# A nanobody against a Psychrobacter peptidase C51 domain

A tyrosine on one strand of the target offers a binder an aromatic ring, a hydroxyl group and a stretch of backbone, all close together. The target is a peptidase C51 domain-containing protein from Psychrobacter, possibly represented here by a single domain, and the binder is a nanobody.

Target sequence: MSYEQHQQQASRVPDRNSAPAIAAANASRVALSRSSGYCARYVRKALQSAGYKFTPNPSAYQYASRGTLAQAGFTKISNDMEPQVGDVVVYNRTSSRPHGHIQIFDGNDWVSDFRQNSISPYSGTYSYTTWRDSQYVDDASDRGIYLAMADK

Starting nanobody: EVQLQASGGGLVQAGGSLRLSCAASGSVSKIWETAWYRQSPGKERELVAKSYGRRQTYADSVKGRFTISNDAAKNTVDLQMNSLKPEDTAVYYCNAGATIRAGDTSILSQVWGQGTQVTVSS

Predicted structure:
């Protein structure tokens, strides 16, 4: 199998020394037991500690809407995919939550400024996007569903 | 329209068992978390069991007797209720945190099912 074909295999999973695993572990280590309202700061610090480079945003939703996660080397994937260590979810803003929300998967839990006991940190309905480090994206399954939805 | 359908309720004697099932229909593309709640007349709806990721949590009153699980073959979330007691009599509701396809977008929402009656006689 060629080097390019190897990079596209669906079974490519981050090991514990990879950037996504380091970011997730660092986020998990410092997560609070309850929300502090600083999800973007906590996830930003976790991503930066793993070596991701980007221009920080003051609001969580901007990490998707301003292309910040793409700048950092993440690819938007289908929201239906099983979560993988280091995946980042960005919730869009609402009238009651004007900054949105951002969280990272540690292999067991979604983590922001706190360890969540639910995929959605707050009540209500949110549009959202899911992002994976581009080195771990399988074009045949992960990106294909997203591209079809985005074109519409 | 997104709907959950809860089924499996009925009348059972104390000490008996029932299995409730909850199935999603409509535009649901993925279920991330599930829960069962119950409500007796004149009381507040209470959480009975919740499944999120690999964790399950239970109300103290049902621990060791009730088990929440996924049935991948039927695409349902089930609540196995063993050693039933008269105080378990209630309307049982399922709830799911689900991704829903809404036109061009995906949204995360909490979706409720219609209730199913469980009656435990002594």
């Amino acid at each position: 199998m060629s080097y390019e074909q190897h990079q596209q295999q669906a079974s490519r999973v981050p090991d514990r020394n990879s950037a996504p695993a380091i970011a997730a572990a660092n986020a998990s280590r410092v997560a609070l037991s309850r929300s502090s309202g600083y999800c973007a700061r906590y996830v930003r610090k976790a991503l930066q500690s793993a070596g991701y480079k980007f221009t920080p945003n003051p609001s969580a939703y901007q990490y998707a809407s301003r292309g910040t996660l793409a700048q950092a080397g993440f690819t938007k994937i289908s929201n239906d995919m099983e979560p993988q260590v280091g995946d980042v979810v960005v919730y869009n803003r609402t009238s009651s939550r004007p900054h949105g929300h951002i969280q990272i998967f540690d292999g067991n839990d979604w983590v922001s400024d706190f360890r969540q006991n639910s995929i959605s940190p707050y009540s209500g309905t949110y549009s959202y996007t899911t992002w994976r480090d581009s080195q771990y994206v399988d074009d045949a399954s992960d990106r294909g569903i997203y591209l079809a939805m985005a074109d519409k | 329209e997104v709907q959950l359908q809860a089924s499996g309720g009925g009348l059972v004697q104390a000490g008996g068992s029932l299995r409730l099932s909850c199935a999603a229909s409509g535009s649901v593309s993925k279920i991330w978390e599930t829960a069962w709640y119950r409500q007796s007349p004149g009381k507040e709806r209470e959480l009975v069991a919740k499944s999120y990721g690999r964790r399950q949590t239970y109300a103290d009153s049902v621990k060791g007797r009730f088990t929440i699980s996924n049935d991948a073959a039927k695409n349902t979330v089930d609540l196995q209720m063993n050693s039933l007691k008269p105080e378990d009599t209630a309307v049982y509701y399922c709830n799911a945190g689900a991704t829903i396809r809404a036109g061009d977008t995906s949204i995360l929402s909490q979706v409720w099912g219609q209730g199913t009656q469980v009656t435990v006689s002594s």

Numbering is sequential along each chain and follows no antibody scheme. Every structure, and every gain or loss in binding, is a computational estimate with no measurement behind it.

The tyrosine is target Y128, and the binder's CDR3 lies against its strand. CDR1 meets the target's acidic D80 and E82, while CDR2 reaches the loops carrying target D109 and N117. Each variant is built on and compared with the current lead, initially the starting nanobody.

## CDR1, CDR2 and the target loops

W32Y/R54Q alters two binder loops. W32 rests against target P83 and I119, and R54 hydrogen-bonds to target N108 and the backbone of G107. The expectation is that this pair greatly weakens binding. No reliable pose emerges, so contacts cannot explain the loss, though a smaller ring may cover the nonpolar surface less well.

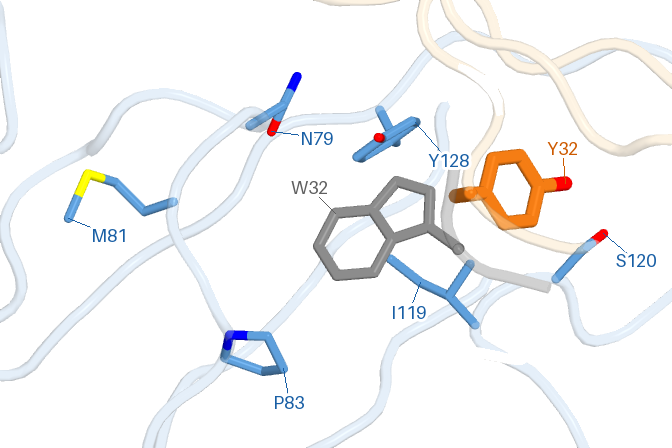
W32Y near target P83, I119 and Y128, with the old side chain gray, the new one orange and target residues blue. Each close-up shows one of several predicted models, with close polar atoms joined by dashes; the discussion ignores those that don't recur across predictions.

Y52Q/G53Y moves an aromatic ring one place along CDR2. Y52 lies against target N117, S118 and I119 and bonds to the backbone of W110 and S118; G53 makes no lasting contact. If both mutations are made, predicted binding is better, and this variant becomes the current lead. Q52 bonds to the target's N117 backbone, and Y53 settles against target P83 and F105. Covering these nonpolar residues may outweigh the lost contacts, which include hydrogen bonds from binder K50 and R54.

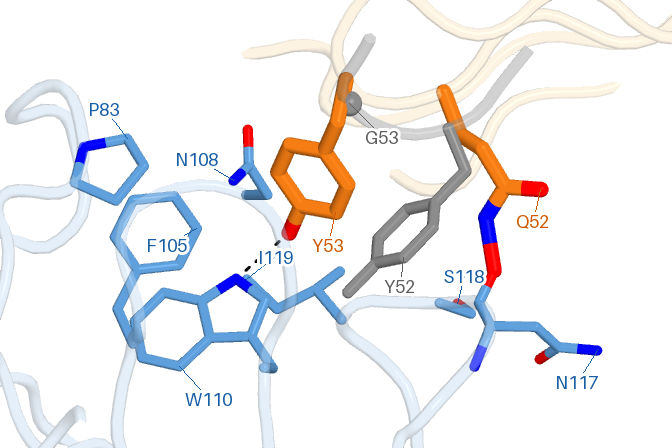
Y52Q and G53Y among target P83, F105, N117, S118 and I119.

## CDR3 along the strand

R54H/T99S replaces binder R54, now without a stable partner, and T99, which touches and hydrogen-bonds to target Y128. In their presence, modelled binding appears enhanced, and both are carried forward. S99 keeps the threonine's contacts, while H54 finds no steady partner. Binder W32 gains a hydrogen bond to target Y128, and binder S106 one to target N79, although binder I107 loosens from the strand. Removing a methyl group may let the loops settle around the tyrosine, but neither mutation is tested alone.

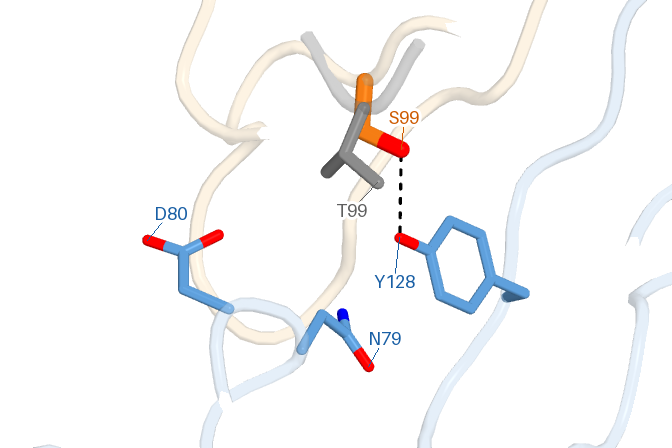
T99S beside target N79, D80 and Y128.

T105I/I107L acts farther along CDR3. T105 bonds to target S127 and touches T129, whereas I107 only grazes the strand. Incorporating the pair is predicted to reduce affinity. L107 gains contact with target T125 and S127, but I105 has no steady partner, and binder W32 loses its bond to target Y128. The hydroxyl-rich surface opposite position 105 probably suits a polar side chain better.

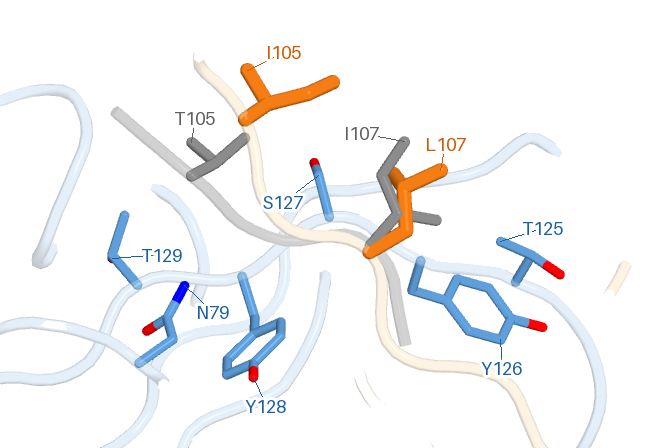
I107L and T105I along target T125, S127, Y128 and T129.

## The polar edges

In S29L/K30R/T105E, the binder residues replaced are S29, which bonds to target D80; K30, which contacts D80 and forms a salt bridge with target E82; and T105, beside target S127 and T129. The calculations suggest much weaker binding. R30 keeps its salt bridge and E105 bonds to target S127, but L29 scarcely reaches D80, and binder R101 loses its own salt bridge to that aspartate. Leucine cannot hydrogen-bond to a carboxylate, which may contribute.

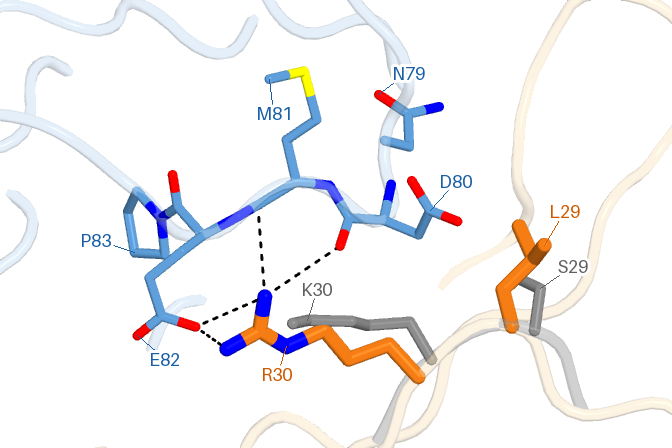
K30R and S29L opposite target D80, M81 and E82.

Q52T/R55N shortens two CDR2 side chains. Q52 bonds to the target's N117 backbone, while R55 bonds to its N108 backbone and pairs with its D109. With these mutations, binding is likely to be poorer in the model. Both replacements merely brush the target, suggesting that this edge calls for reach and, opposite D109, a positive charge.

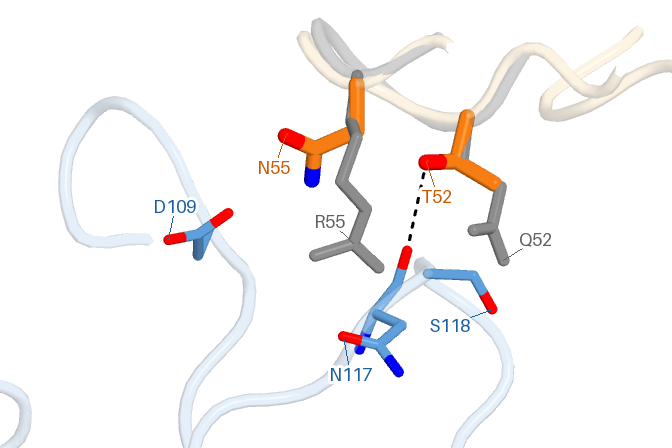
R55N and Q52T near target D109, N117 and S118, with the old binder laid onto the new pose.

S29L/Q110E removes the binder serine that bonds to target D80 and puts a charge on binder Q110, which bonds to target S118. Predicted binding appears sharply diminished, and the complex cannot be modelled with confidence. S29L is common to this large loss and the earlier one, making it a suspect without isolating it.

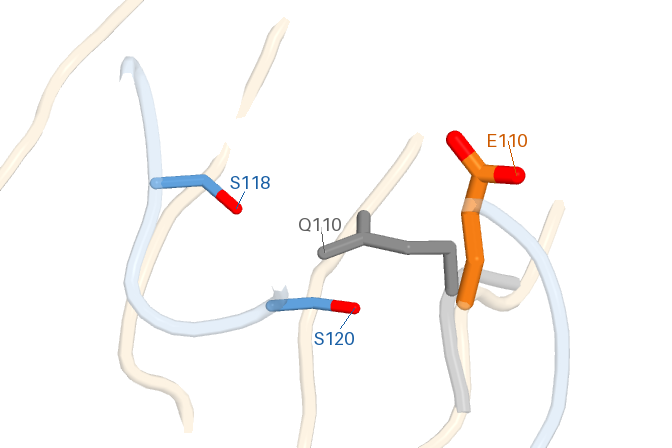
Q110E near target S118 and S120.

## Around the tyrosine

G97L/T105E/S106G reworks CDR3. G97 has no regular partner, T105 meets target S127 and T129, and S106 contacts target N79 and Y128, including a bond between backbones with the latter. Incorporating all three is expected to boost affinity, and the variant becomes the current lead. L97 lies against target S120, E105 bonds to target N92 while touching T129, and G106 retains the backbone bond. Binder D104 also comes to rest against target K76. Leucine may fill unused space while glycine eases the loop's fit. T105E has now accompanied both a loss and a gain, so its own effect remains unknown.

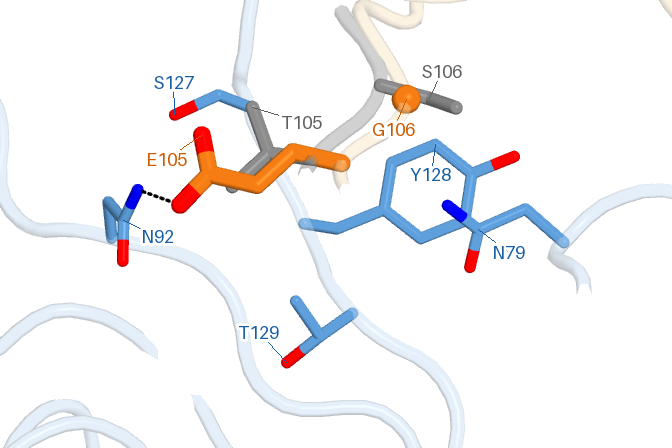
T105E and S106G beside target N79, N92, S127, Y128 and T129.

S29R/R101Q/G106A changes binder S29, now only just touching target D80; R101, which forms a salt bridge with D80; and G106, bonded to the target's Y128 backbone. The estimate is that binding weakens. R29 reaches D80 and A106 adds contact with target N79 and Y128, but Q101 only skims N79. The added contact apparently fails to make up for the lost salt bridge.

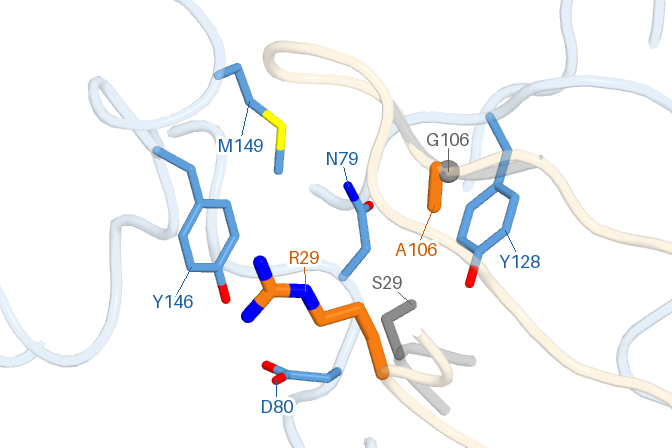
G106A and S29R near target N79, D80 and Y128.

S29Q/Y53N/L108K touches all three binder loops. S29 sits at the fringe of target D80, Y53 covers target P83 and F105, and L108 nestles against target Y91, S120 and Y128 while bonding to the Y126 backbone. If these mutations are made, predicted binding is far poorer. Q29 makes only glancing contact, and N53 leaves the nonpolar patch. K108 hydrogen-bonds to target Y91 and Y128, but placing a charge among these rings probably costs more in lost hydration than the bonds return.

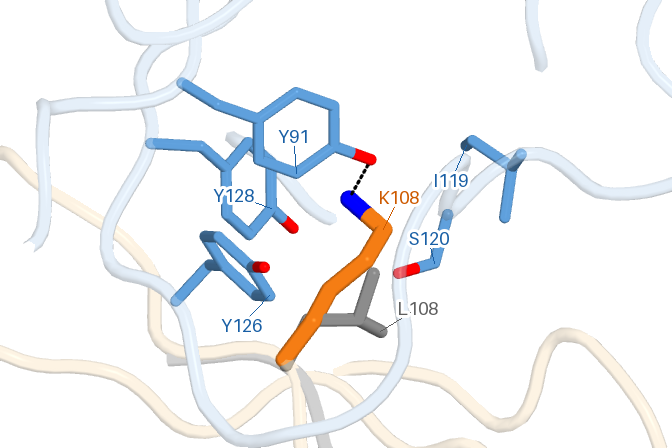
L108K among target Y91, I119, S120, Y126 and Y128.

L97V/S99K alters binder L97, against target S120, and S99, which touches and bonds to target Y128. In the presence of this pair, computed binding appears diminished. V97 keeps its contact, but K99 bonds to the target's N79 backbone instead of Y128. Binder K30 loses its salt bridge and W32 leaves target P83, suggesting that a long side chain at 99 disturbs neighbouring CDR1.

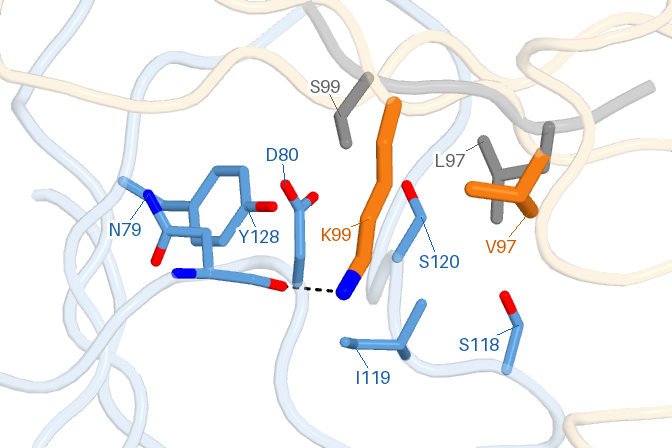
L97V and S99K near target N79, S120 and Y128.

## The charged rim

K30R/E33D/D104G changes three charged binder residues: K30 pairs with target E82, E33 touches and bonds to target S118, and D104 pairs with target K76. Incorporating them is predicted to lower affinity. R30 and D33 preserve the salt bridge and hydrogen bond, respectively, but G104 has nothing to offer K76. That loss is a plausible cause, alongside weakened contact between the binder and target Y128 and P83.

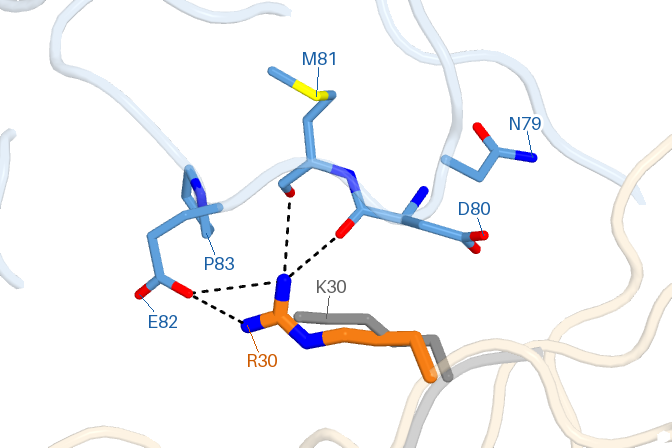
K30R beside target D80, M81 and E82.

R101D/D104M replaces the binder's partners for target D80 and K76, respectively. The model indicates weaker binding. D101 makes no lasting contact and M104 only brushes the surface, so both salt bridges disappear. An aspartate at 101 may also be repelled by target D80.

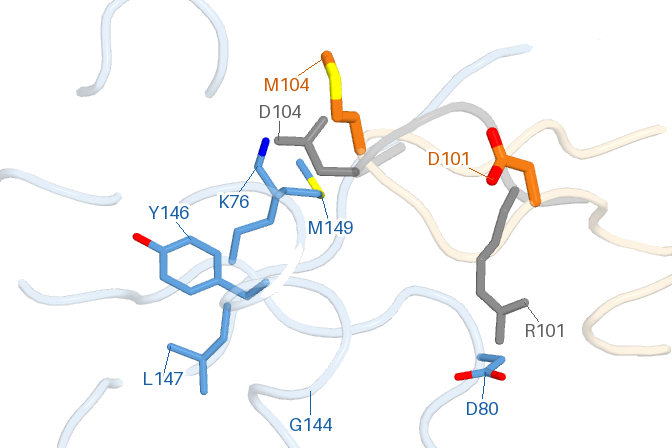
D104M and R101D near target K76, D80 and M149.

## The nonpolar contacts and their neighbours

Y53F/G103A/L108Y changes binder Y53, on target P83 and F105; G103, which has no steady contact; and L108, against target Y91, S120 and Y128. With all three, predicted binding is much poorer. No dependable pose is obtained, leaving the cause open, although a tyrosine could be too bulky at 108.

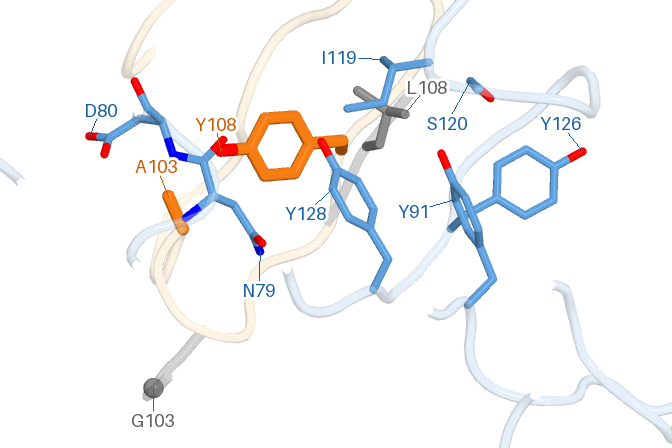
L108Y and G103A with target N79, D80, Y91, Y126 and Y128.

K30L/I107F/S109A replaces binder K30, paired with target E82; I107, loosely alongside the strand; and S109, against target T125. Modelled binding appears greatly diminished. The nanobody shifts, and although F107 meets target Y126 and S127, L30 cannot form the salt bridge and A109 loses contact. Binder W32 and S99 also loosen from target Y128, so the added ring may come at the expense of the overall fit.

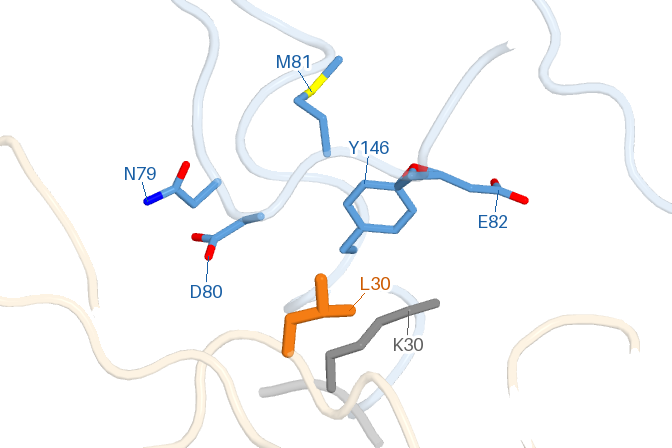
K30L near target D80, M81 and E82.

D104G/L108T shrinks binder D104, the partner of target K76, and L108, beside target Y91, S120 and Y128. Incorporating both is expected to reduce affinity. G104 forfeits the salt bridge. T108 still bonds to the target's Y126 backbone and touches Y128, but no longer covers Y91 or S120, probably because it is too short.

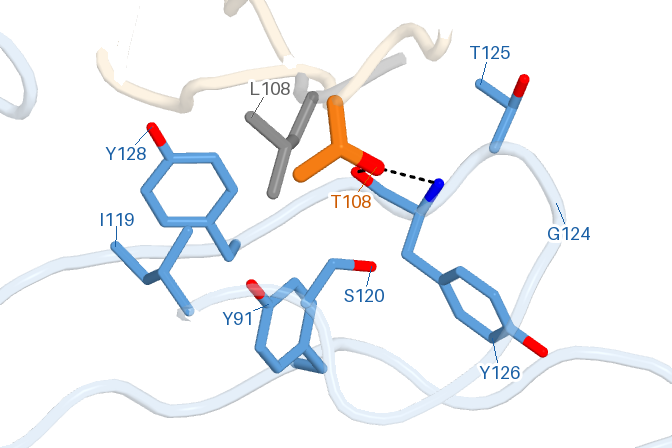
L108T among target Y91, S120, Y126 and Y128.

## What the target asks of a binder

The best design overall carries Y52Q/G53Y/R54H/G97L/T99S/T105E/S106G. Its interface is modelled with confidence, and its predicted binding is far better than that of the starting nanobody.

Final nanobody: EVQLQASGGGLVQAGGSLRLSCAASGSVSKIWETAWYRQSPGKERELVAKSQYHRQTYADSVKGRFTISNDAAKNTVDLQMNSLKPEDTAVYYCNALASIRAGDEGILSQVWGQGTQVTVSS

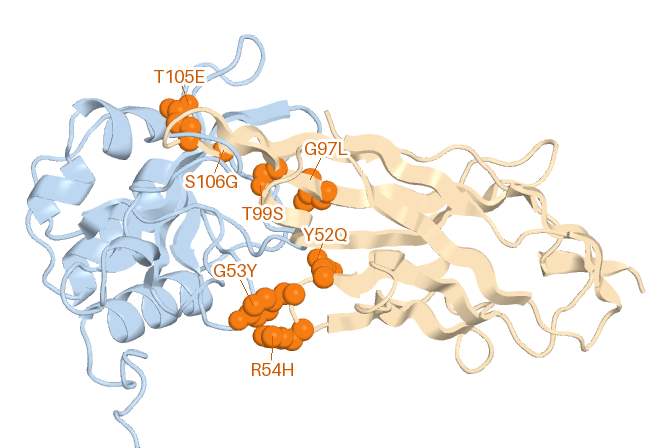
The final complex, with the target pale blue, the binder pale orange and side chains that differ from the start shown as orange spheres.

Because the mutations come in groups, the preferences at single positions are inferences. The predictions favor surrounding target Y128 with binder W32, a small hydroxyl side chain at 99 and leucine at 108, with the backbone at binder 106 and 108 bonded to the target strand. They also favor tyrosine at binder 53 over target P83 and F105, leucine at 97 against target S120, and glycine at 106.

Around this centre, they favor complementary charges: binder K30 with target E82, R55 with target D109, R101 with target D80, and D104 with target K76. Polar side chains with sufficient reach suit binder 33, 52 and 105, facing target S118, N117 and N92, respectively.

The predictions argue against breaking those charge pairs, enlarging binder S29, putting lysine at 99, or replacing L108 with a charged, aromatic or shorter residue. They also give little reward for extra nonpolar contact at binder 107 when the hold on target Y128 loosens.